Changing a nanobody against ribosomal protein uS17

The target is small ribosomal subunit protein uS17 from the Patescibacteria group.

Target sequence: MTTTNSSKRTDVRRSLIGTVTSNAMAKTIVVRVERMVQHPKYGKTYMVSKKYKAHDAEGKARLGDVVEIQETRPLSADKRWRYIKTITENK

Starting nanobody, numbered sequentially along the chain: QVQLVESGGGLVQAGASLRLSCAASGSISDIAGYLMGWYRQAPGKQRELVAAILIATGITNYADSVKGRFTISRDRAKNMVYLQMNSLKPEDTAVYYCNFQAVRGGRREESWGQGTQVTVSS

The two are predicted to dock like this:
Amino acid sequence: MTTTNSSKRTDVRRSLIGTVTSNAMAKTIVVRVERMVQHPKYGKTYMVSKKYKAHDAEGKARLGDVVEIQETRPLSADKRWRYIKTITENK
Amino acid sequence: QVQLVESGGGLVQAGASLRLSCAASGSISDIAGYLMGWYRQAPGKQRELVAAILIATGITNYADSVKGRFTISRDRAKNMVYLQMNSLKPEDTAVYYCNFQAVRGGRREESWGQGTQVTVSS
């Protein structure tokens, strides 16, 4: 807690919010994150999409869910994120 | 930080319709997972999700109790989200809150509106 003020973001793991697009792998989900980017010249907003692998140790995330994932130490070559919670469930 | 202003609440009879609006203001530059939605809270109950929409894709989610009656929609150009509430029932009576969730610079942001009262009489 105390280092947060002066180094306010050094302890804070980065978060992302996105949609689960695959949960076929054991304890691993793929999350698609959409980012809204404003065109620097014309001001028009456009989308950029990226997929992230995240660890889901308890298998809680389901295909189509909107979830939060958080940065963690690498669990494998491509897995640097972990499932935190489901924000909205796909039904 | 994004600020939210709701409108459209009121008192109606069962079976009527209402449309709620939520205007988002503030910077949306460099945000990810731009999720907006509506929660509601009746007296003595916990706040519950009613409907949510991912602004970038239009993917929606609804509480089971409102499916088929309520529709969430968005206007990305105006930063508006709407909740069309049809076939209203007395159990829909609650304060409805607009909610915004996103990530900016790796950090979660969440904002709530002030709430708008919806009362459905029999």

All structures and binding changes here are computed by a model that rates predicted interfaces; none is measured.

Q: What does A56->V/T57->S do in CDR2?

A: The mutant is predicted to bind much more tightly and becomes the best design so far. V56 keeps alanine's contacts with target E34 and M47 and also reaches M36, while S57 hydrogen bonds to target E34, which threonine only rested against. Binder Y34, L35 and A52 gain contacts too. Greasy contact with the methionines and polar pairing with the glutamate could both help.

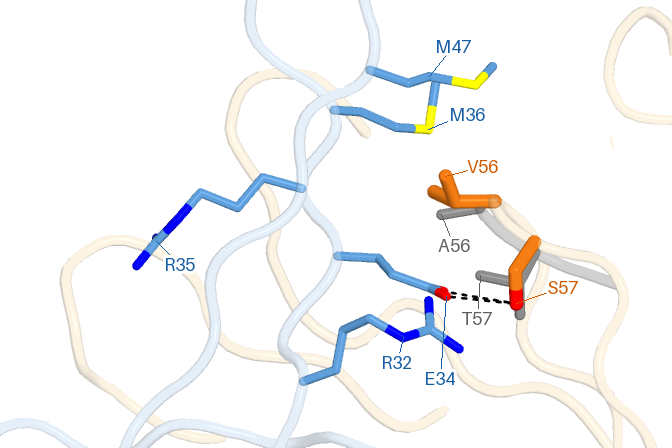
A56->V/T57->S near target E34, M36 and M47, with old side chains gray, new ones orange and target residues blue. Only one of the repeated predictions is pictured each time, with dashes for its possible hydrogen bonds; the text follows the consensus of the predictions, so the two can differ.

Q: How about G33->F/L35->I in CDR1?

A: It is far inferior by the score. G33 had formed a backbone hydrogen bond with target E34, and binder L35 had rested on target V66 and I87. The mutant has no reliable placement; perhaps a ring cannot fit where the backbones meet.

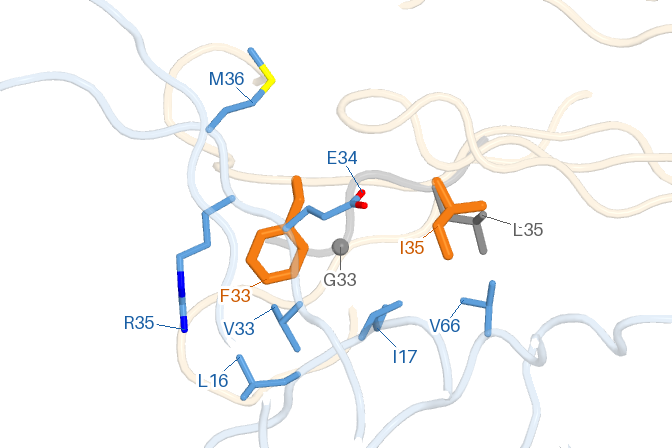
G33->F/L35->I overlaid on the earlier pose, near target V33, E34 and V66.

Q: What happens with I28->R/I59->W/V103->Y, one change in each CDR?

A: Predicted binding is much weaker, and the model cannot settle on a pose. I28 had touched target M36, I59 had grazed target T19 and R32, and V103 had lain along target S15, L16 and I17. All three replacements are larger, so crowding is plausible.

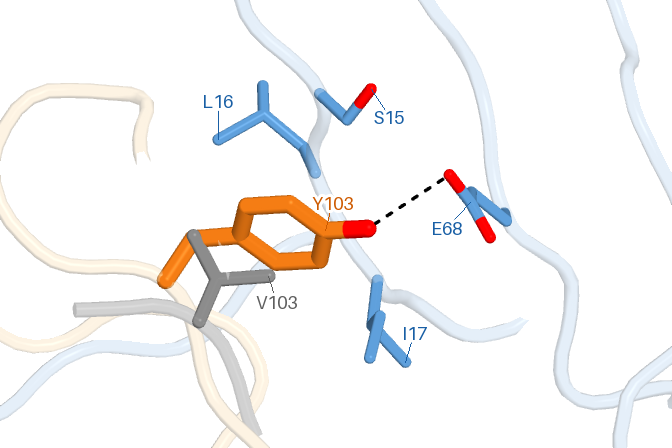
V103->Y beside target S15, L16 and I17.

Q: And S57->T/Q101->M?

A: This mutant is predicted to bind far more weakly. In CDR3, M101 presses on target I17 and I87, which glutamine only brushed. However, T57 gives up serine's hydrogen bonds to target E34, and binder L35 leaves target V66. Those losses may outweigh the added nonpolar contact.

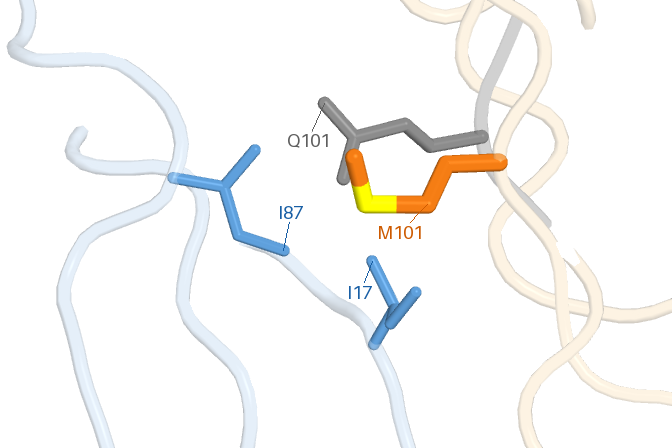
Q101->M beside target I17 and I87.

Q: Where does G33->L/N61->D lead?

A: To a much inferior score and a different pose. L33 leans on target E34 without glycine's backbone bond. In CDR2, N61 had hydrogen bonded to target T88 and touched E89, whereas D61 ends up at target M36. A negative charge may be unwelcome near that glutamate.

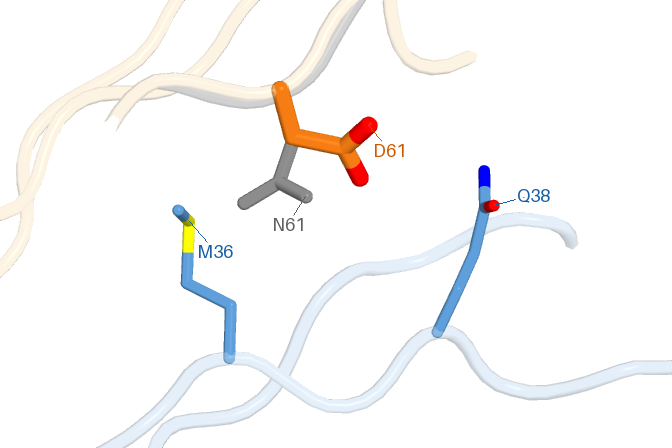
N61->D near target M36 and Q38, with the old binder overlaid on the new pose.

Q: What about I31->Y/L54->R/S57->N?

A: Binding is predicted to weaken sharply, with no dependable pose. In CDR1, I31 had paired backbones with target M36; in CDR2, L54 had covered target V66 and S57 had bonded to target E34. Putting arginine's charge against a valine is one possible cost.

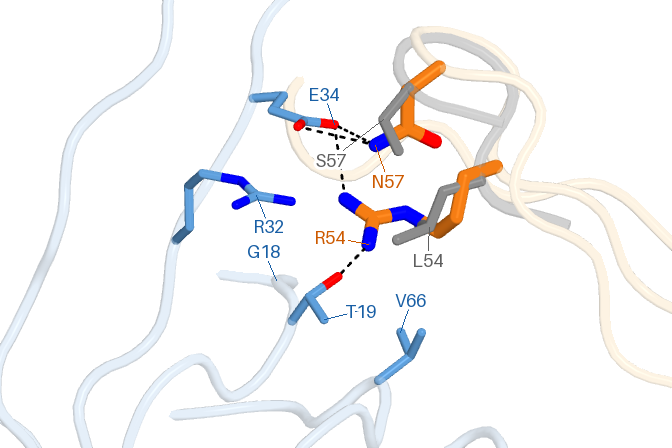
L54->R/S57->N near target T19, E34 and V66.

Q: How does G33->A/L54->E fare?

A: By the score it is far inferior, and its placement is uncertain. Alanine adds just a methyl at the backbone bond to target E34, while glutamate replaces a greasy contact on target V66 with a charge. Either could be responsible.

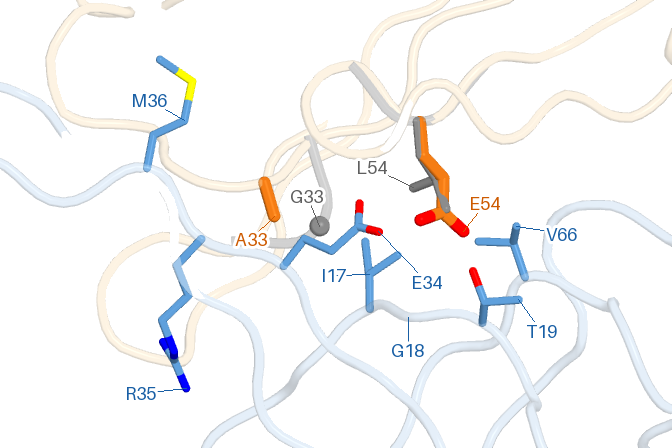
L54->E/G33->A overlaid on the earlier pose, near target E34 and V66.

Q: What comes of two aromatics in CDR1, I28->F/S29->W?

A: Predicted binding is about the same, and the pair is not kept. F28 loses isoleucine's contact with target M36, while W29 lies on target Q38, which serine hardly reached. The two may cancel, or this edge may matter little.

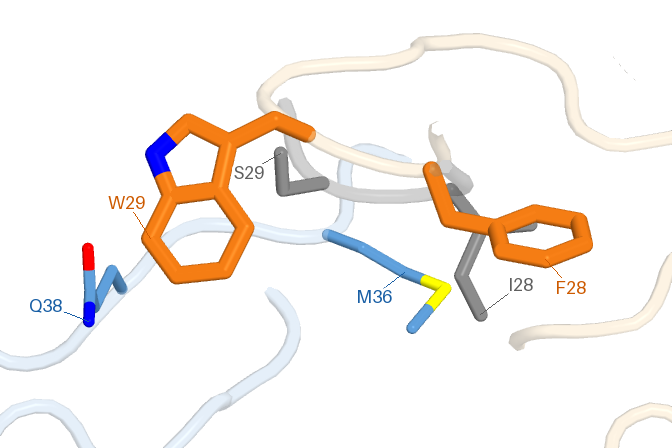
S29->W/I28->F near target M36 and Q38.

Q: What is the effect of D30->I/N61->R?

A: The mutant is predicted to bind much more weakly. In CDR1, D30 had hydrogen bonded to the backbones of target M36 and Q38, but I30 only skims M36. R61 trades the bond to target T88 for one to the target G64 backbone and reaches N90. Binder L35 and A52 also lose contacts, suggesting a poorer fit overall.

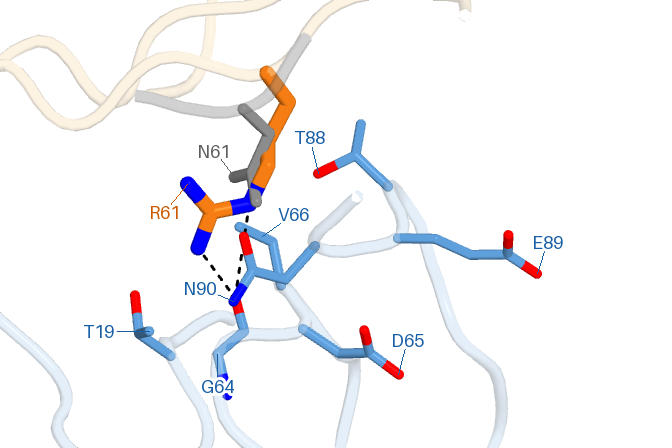
N61->R near target G64, T88 and N90.

Q: And D30->P/S57->K?

A: It is greatly inferior by the score, and the pose shifts. Proline, which has no backbone NH to donate, keeps neither of D30's bonds. K57 touches target I17 and bonds to the backbone of target E34, but forms no salt bridge with it.

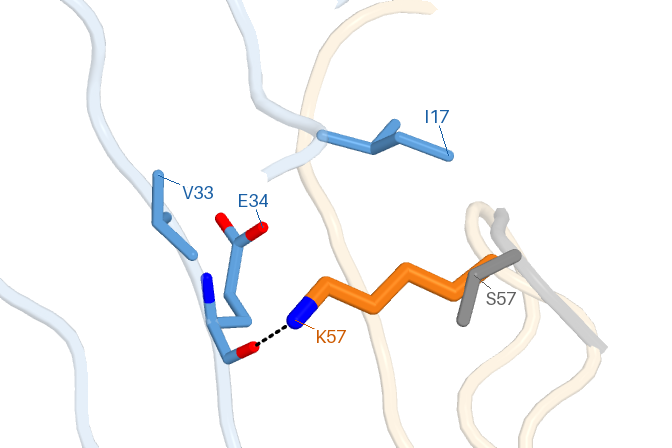
S57->K near target I17 and E34, with the old binder overlaid on the new pose.

Q: What do the small residues of G33->S/L54->V do?

A: Predicted binding is far weaker, without a trustworthy pose. Serine may crowd the backbone pairing with target E34, and valine, though nonpolar, may not reach target V66 as leucine does.

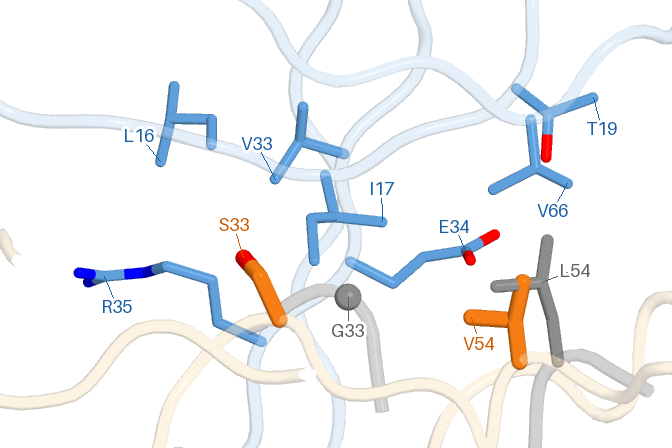
G33->S/L54->V near target E34 and V66.

Q: How about L54->T/R108->V?

A: This one is much inferior by the score and has no clear placement. Besides losing leucine on target V66, it removes a CDR3 arginine that lay on target I17 and formed a salt bridge with target E68. Any relief from removing a positive charge near target K85 seems insufficient.

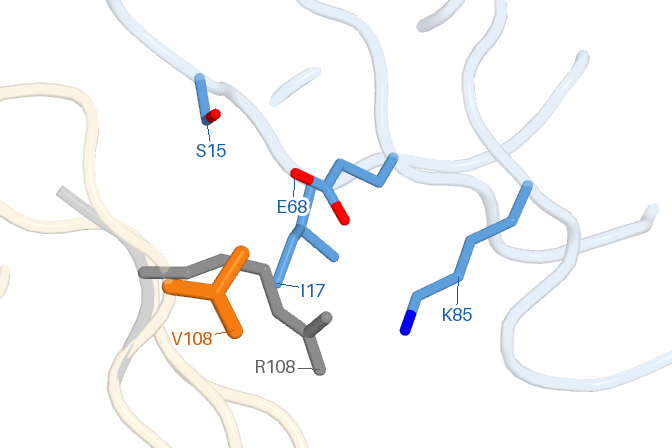
R108->V overlaid on the earlier pose, near target I17, E68 and K85.

Q: What happens with A32->E/V103->T?

A: The mutant is predicted to bind more tightly and is now the best design so far. In CDR1, E32 keeps alanine's contact with target R35 and extends to L16; opposite charges may help, though no salt bridge appears. T103, shaped like valine, stays on target S15, L16 and I17 and adds a hydrogen bond to the S15 backbone. Either change could account for the gain.

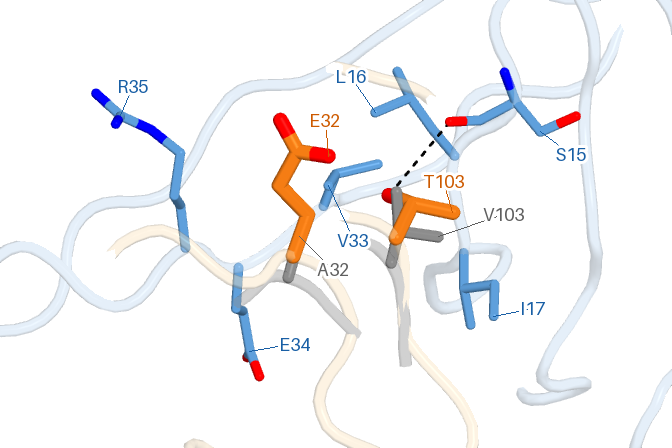
V103->T/A32->E near target S15, L16, I17 and R35.

Q: What about S57->P/Q101->M/G105->D?

A: It is inferior by the score. S57, by now only lightly touching target E34, becomes a proline grazing target R32. M101 again lies on target I17 and I87, and D105 in CDR3 brushes target R14 as glycine did. Binder A52 and V56 lose contacts with target T88 and M36, so proline may be distorting CDR2.

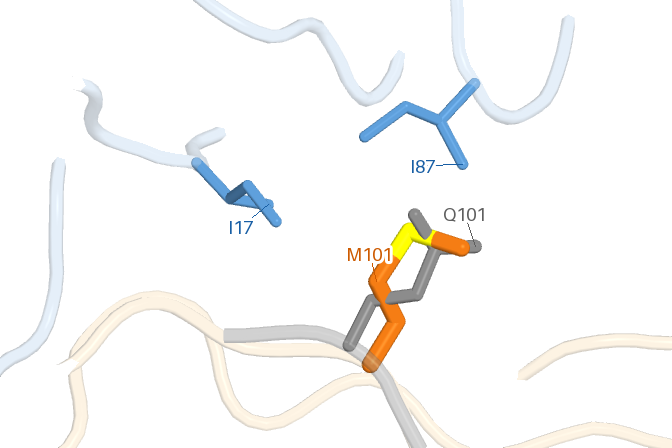
Q101->M next to target I17 and I87.

Q: Where does D30->N/G106->E lead?

A: To weaker predicted binding. N30 loses the backbone bond to target M36. In CDR3, E106 touches target R14 but gives up glycine's backbone bond to target S15, and binder T103 slips off target S15 and I17. One new side-chain contact apparently does not replace two backbone bonds.

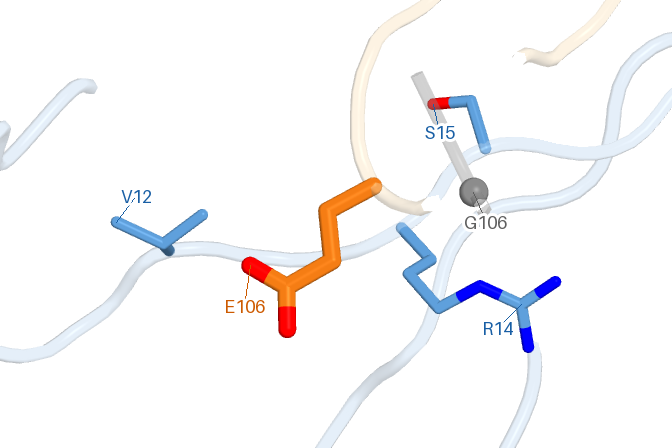
G106->E near target R14 and S15.

Q: How does G33->L/L54->N fare?

A: It is predicted to bind far more weakly. Here L33 keeps the backbone bond to target E34 and touches target I17 and G18, so a side chain can fit. But polar N54 leaves target V66, and binder L35, A52 and N61 lose interactions with target I87 and T88. That side of the interface seems to loosen.

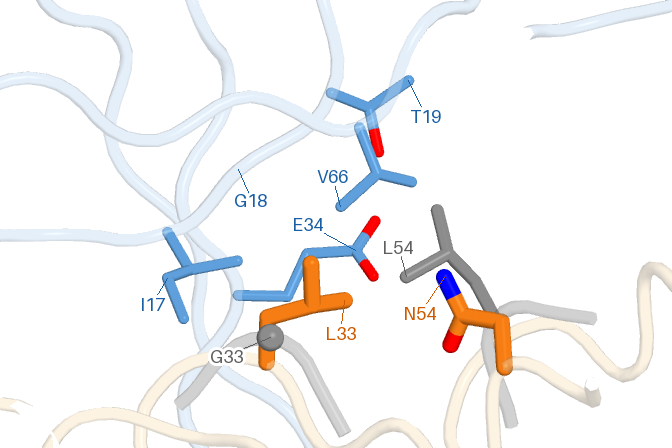
G33->L/L54->N near target I17, G18, E34 and V66.

Q: What comes of I28->W/I59->F/R108->H?

A: The mutant is far inferior by the score. W28 loses a faint contact with target M36, while F59 settles on target T19 and G64. H108 still touches target I17 and E68, but a hydrogen bond replaces the salt bridge. That may be costly, as may binder L35 and N61 leaving target V66 and E89.

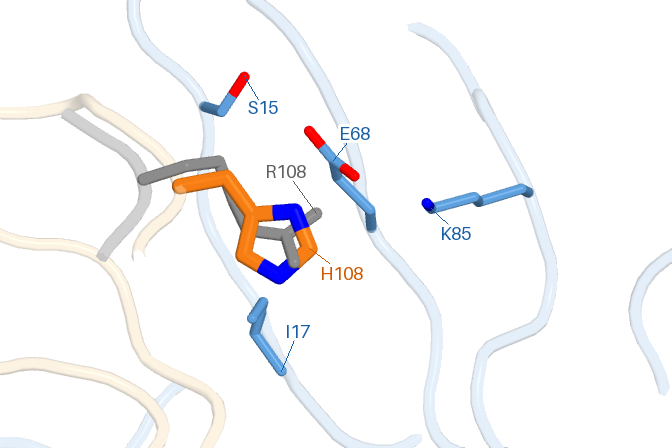
R108->H near target I17, E68 and K85.

Q: What does I31->G/V56->L/A102->V do?

A: It is superior by the score and becomes the best design so far. G31 gives up side-chain contact with target M36 but keeps the backbone bond. L56 adds target R35 to its contacts with E34, M36 and M47, while V102 in CDR3 barely reaches target I17, like alanine. Binder N61 moves its backbone-directed bond from target E89 to G64, and T103 loses its bond to target S15. Leucine's broader coverage is a plausible, untested explanation.

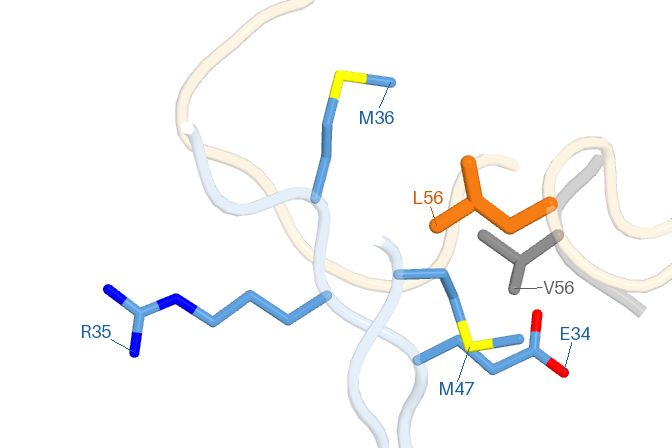
V56->L among target E34, R35, M36 and M47.

Q: And G33->K/L35->R/L54->I?

A: Binding is predicted to be much weaker, and no convincing pose emerges. Positive charges arrive at the backbone pairing with target E34 and at the nonpolar patch of target V66 and I87, where they may be hard to bury. Isoleucine also reshapes the leucine contact on target V66.

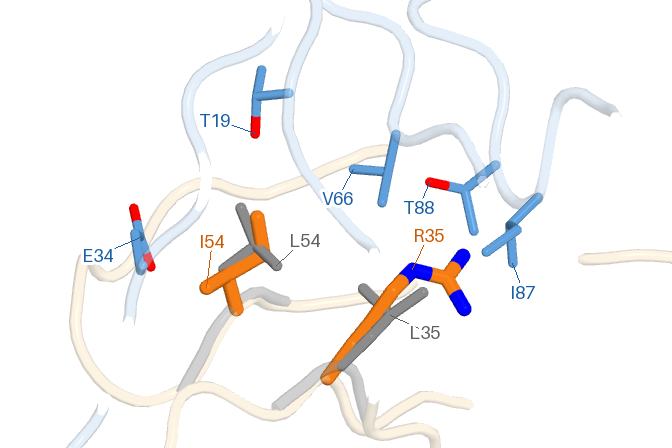
L35->R/L54->I overlaid on the earlier pose, near target V66 and I87.

The best design overall carries I31->G/A32->E/A56->L/T57->S/A102->V/V103->T. It has a confidently modelled interface and is predicted to bind much more tightly than the start.

Final sequence: QVQLVESGGGLVQAGASLRLSCAASGSISDGEGYLMGWYRQAPGKQRELVAAILILSGITNYADSVKGRFTISRDRAKNMVYLQMNSLKPEDTAVYYCNFQVTRGGRREESWGQGTQVTVSS

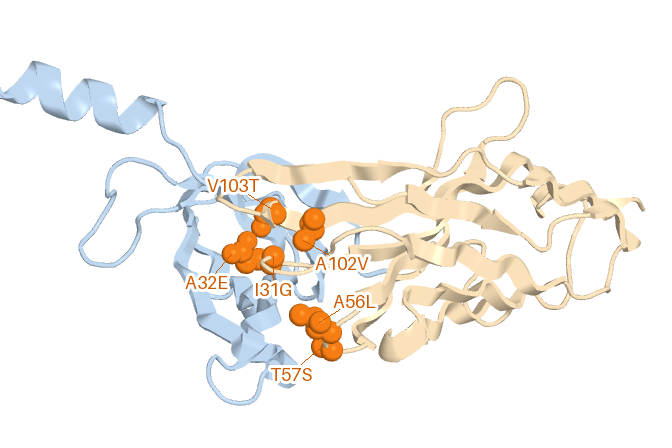
The whole final complex, with the target pale blue, the binder pale orange and side chains that differ from the start as orange spheres.

What does this target want from a binder? Every mutant combined changes, so single-position lessons are inferences. The predictions favor backbone pairing along exposed strands: binder positions 31 and 33 with target M36 and E34, and position 106 with target S15. Glycine serves at all three. They also favor leucines at binder positions 35 and 54 over target V66 and I87, and a mid-sized nonpolar residue at 56 against target M36 and M47.

Around those contacts, the favored binder has serine at 57 for target E34, asparagine at 61 for target T88, and arginine at 108 for the salt bridge with target E68. Glutamate at 32 sits by target R35, and compact threonine at 103 lies along target S15 to I17. Framework residues L49, D64 and K67 add contacts at target T88 and K91.

The predictions argue against charges over the nonpolar patch and against trading hydrogen bonds or the salt bridge for extra bulk. Every mutant that replaced binder D30, G33 or L54 was inferior by the score, even when the replacement was chemically similar.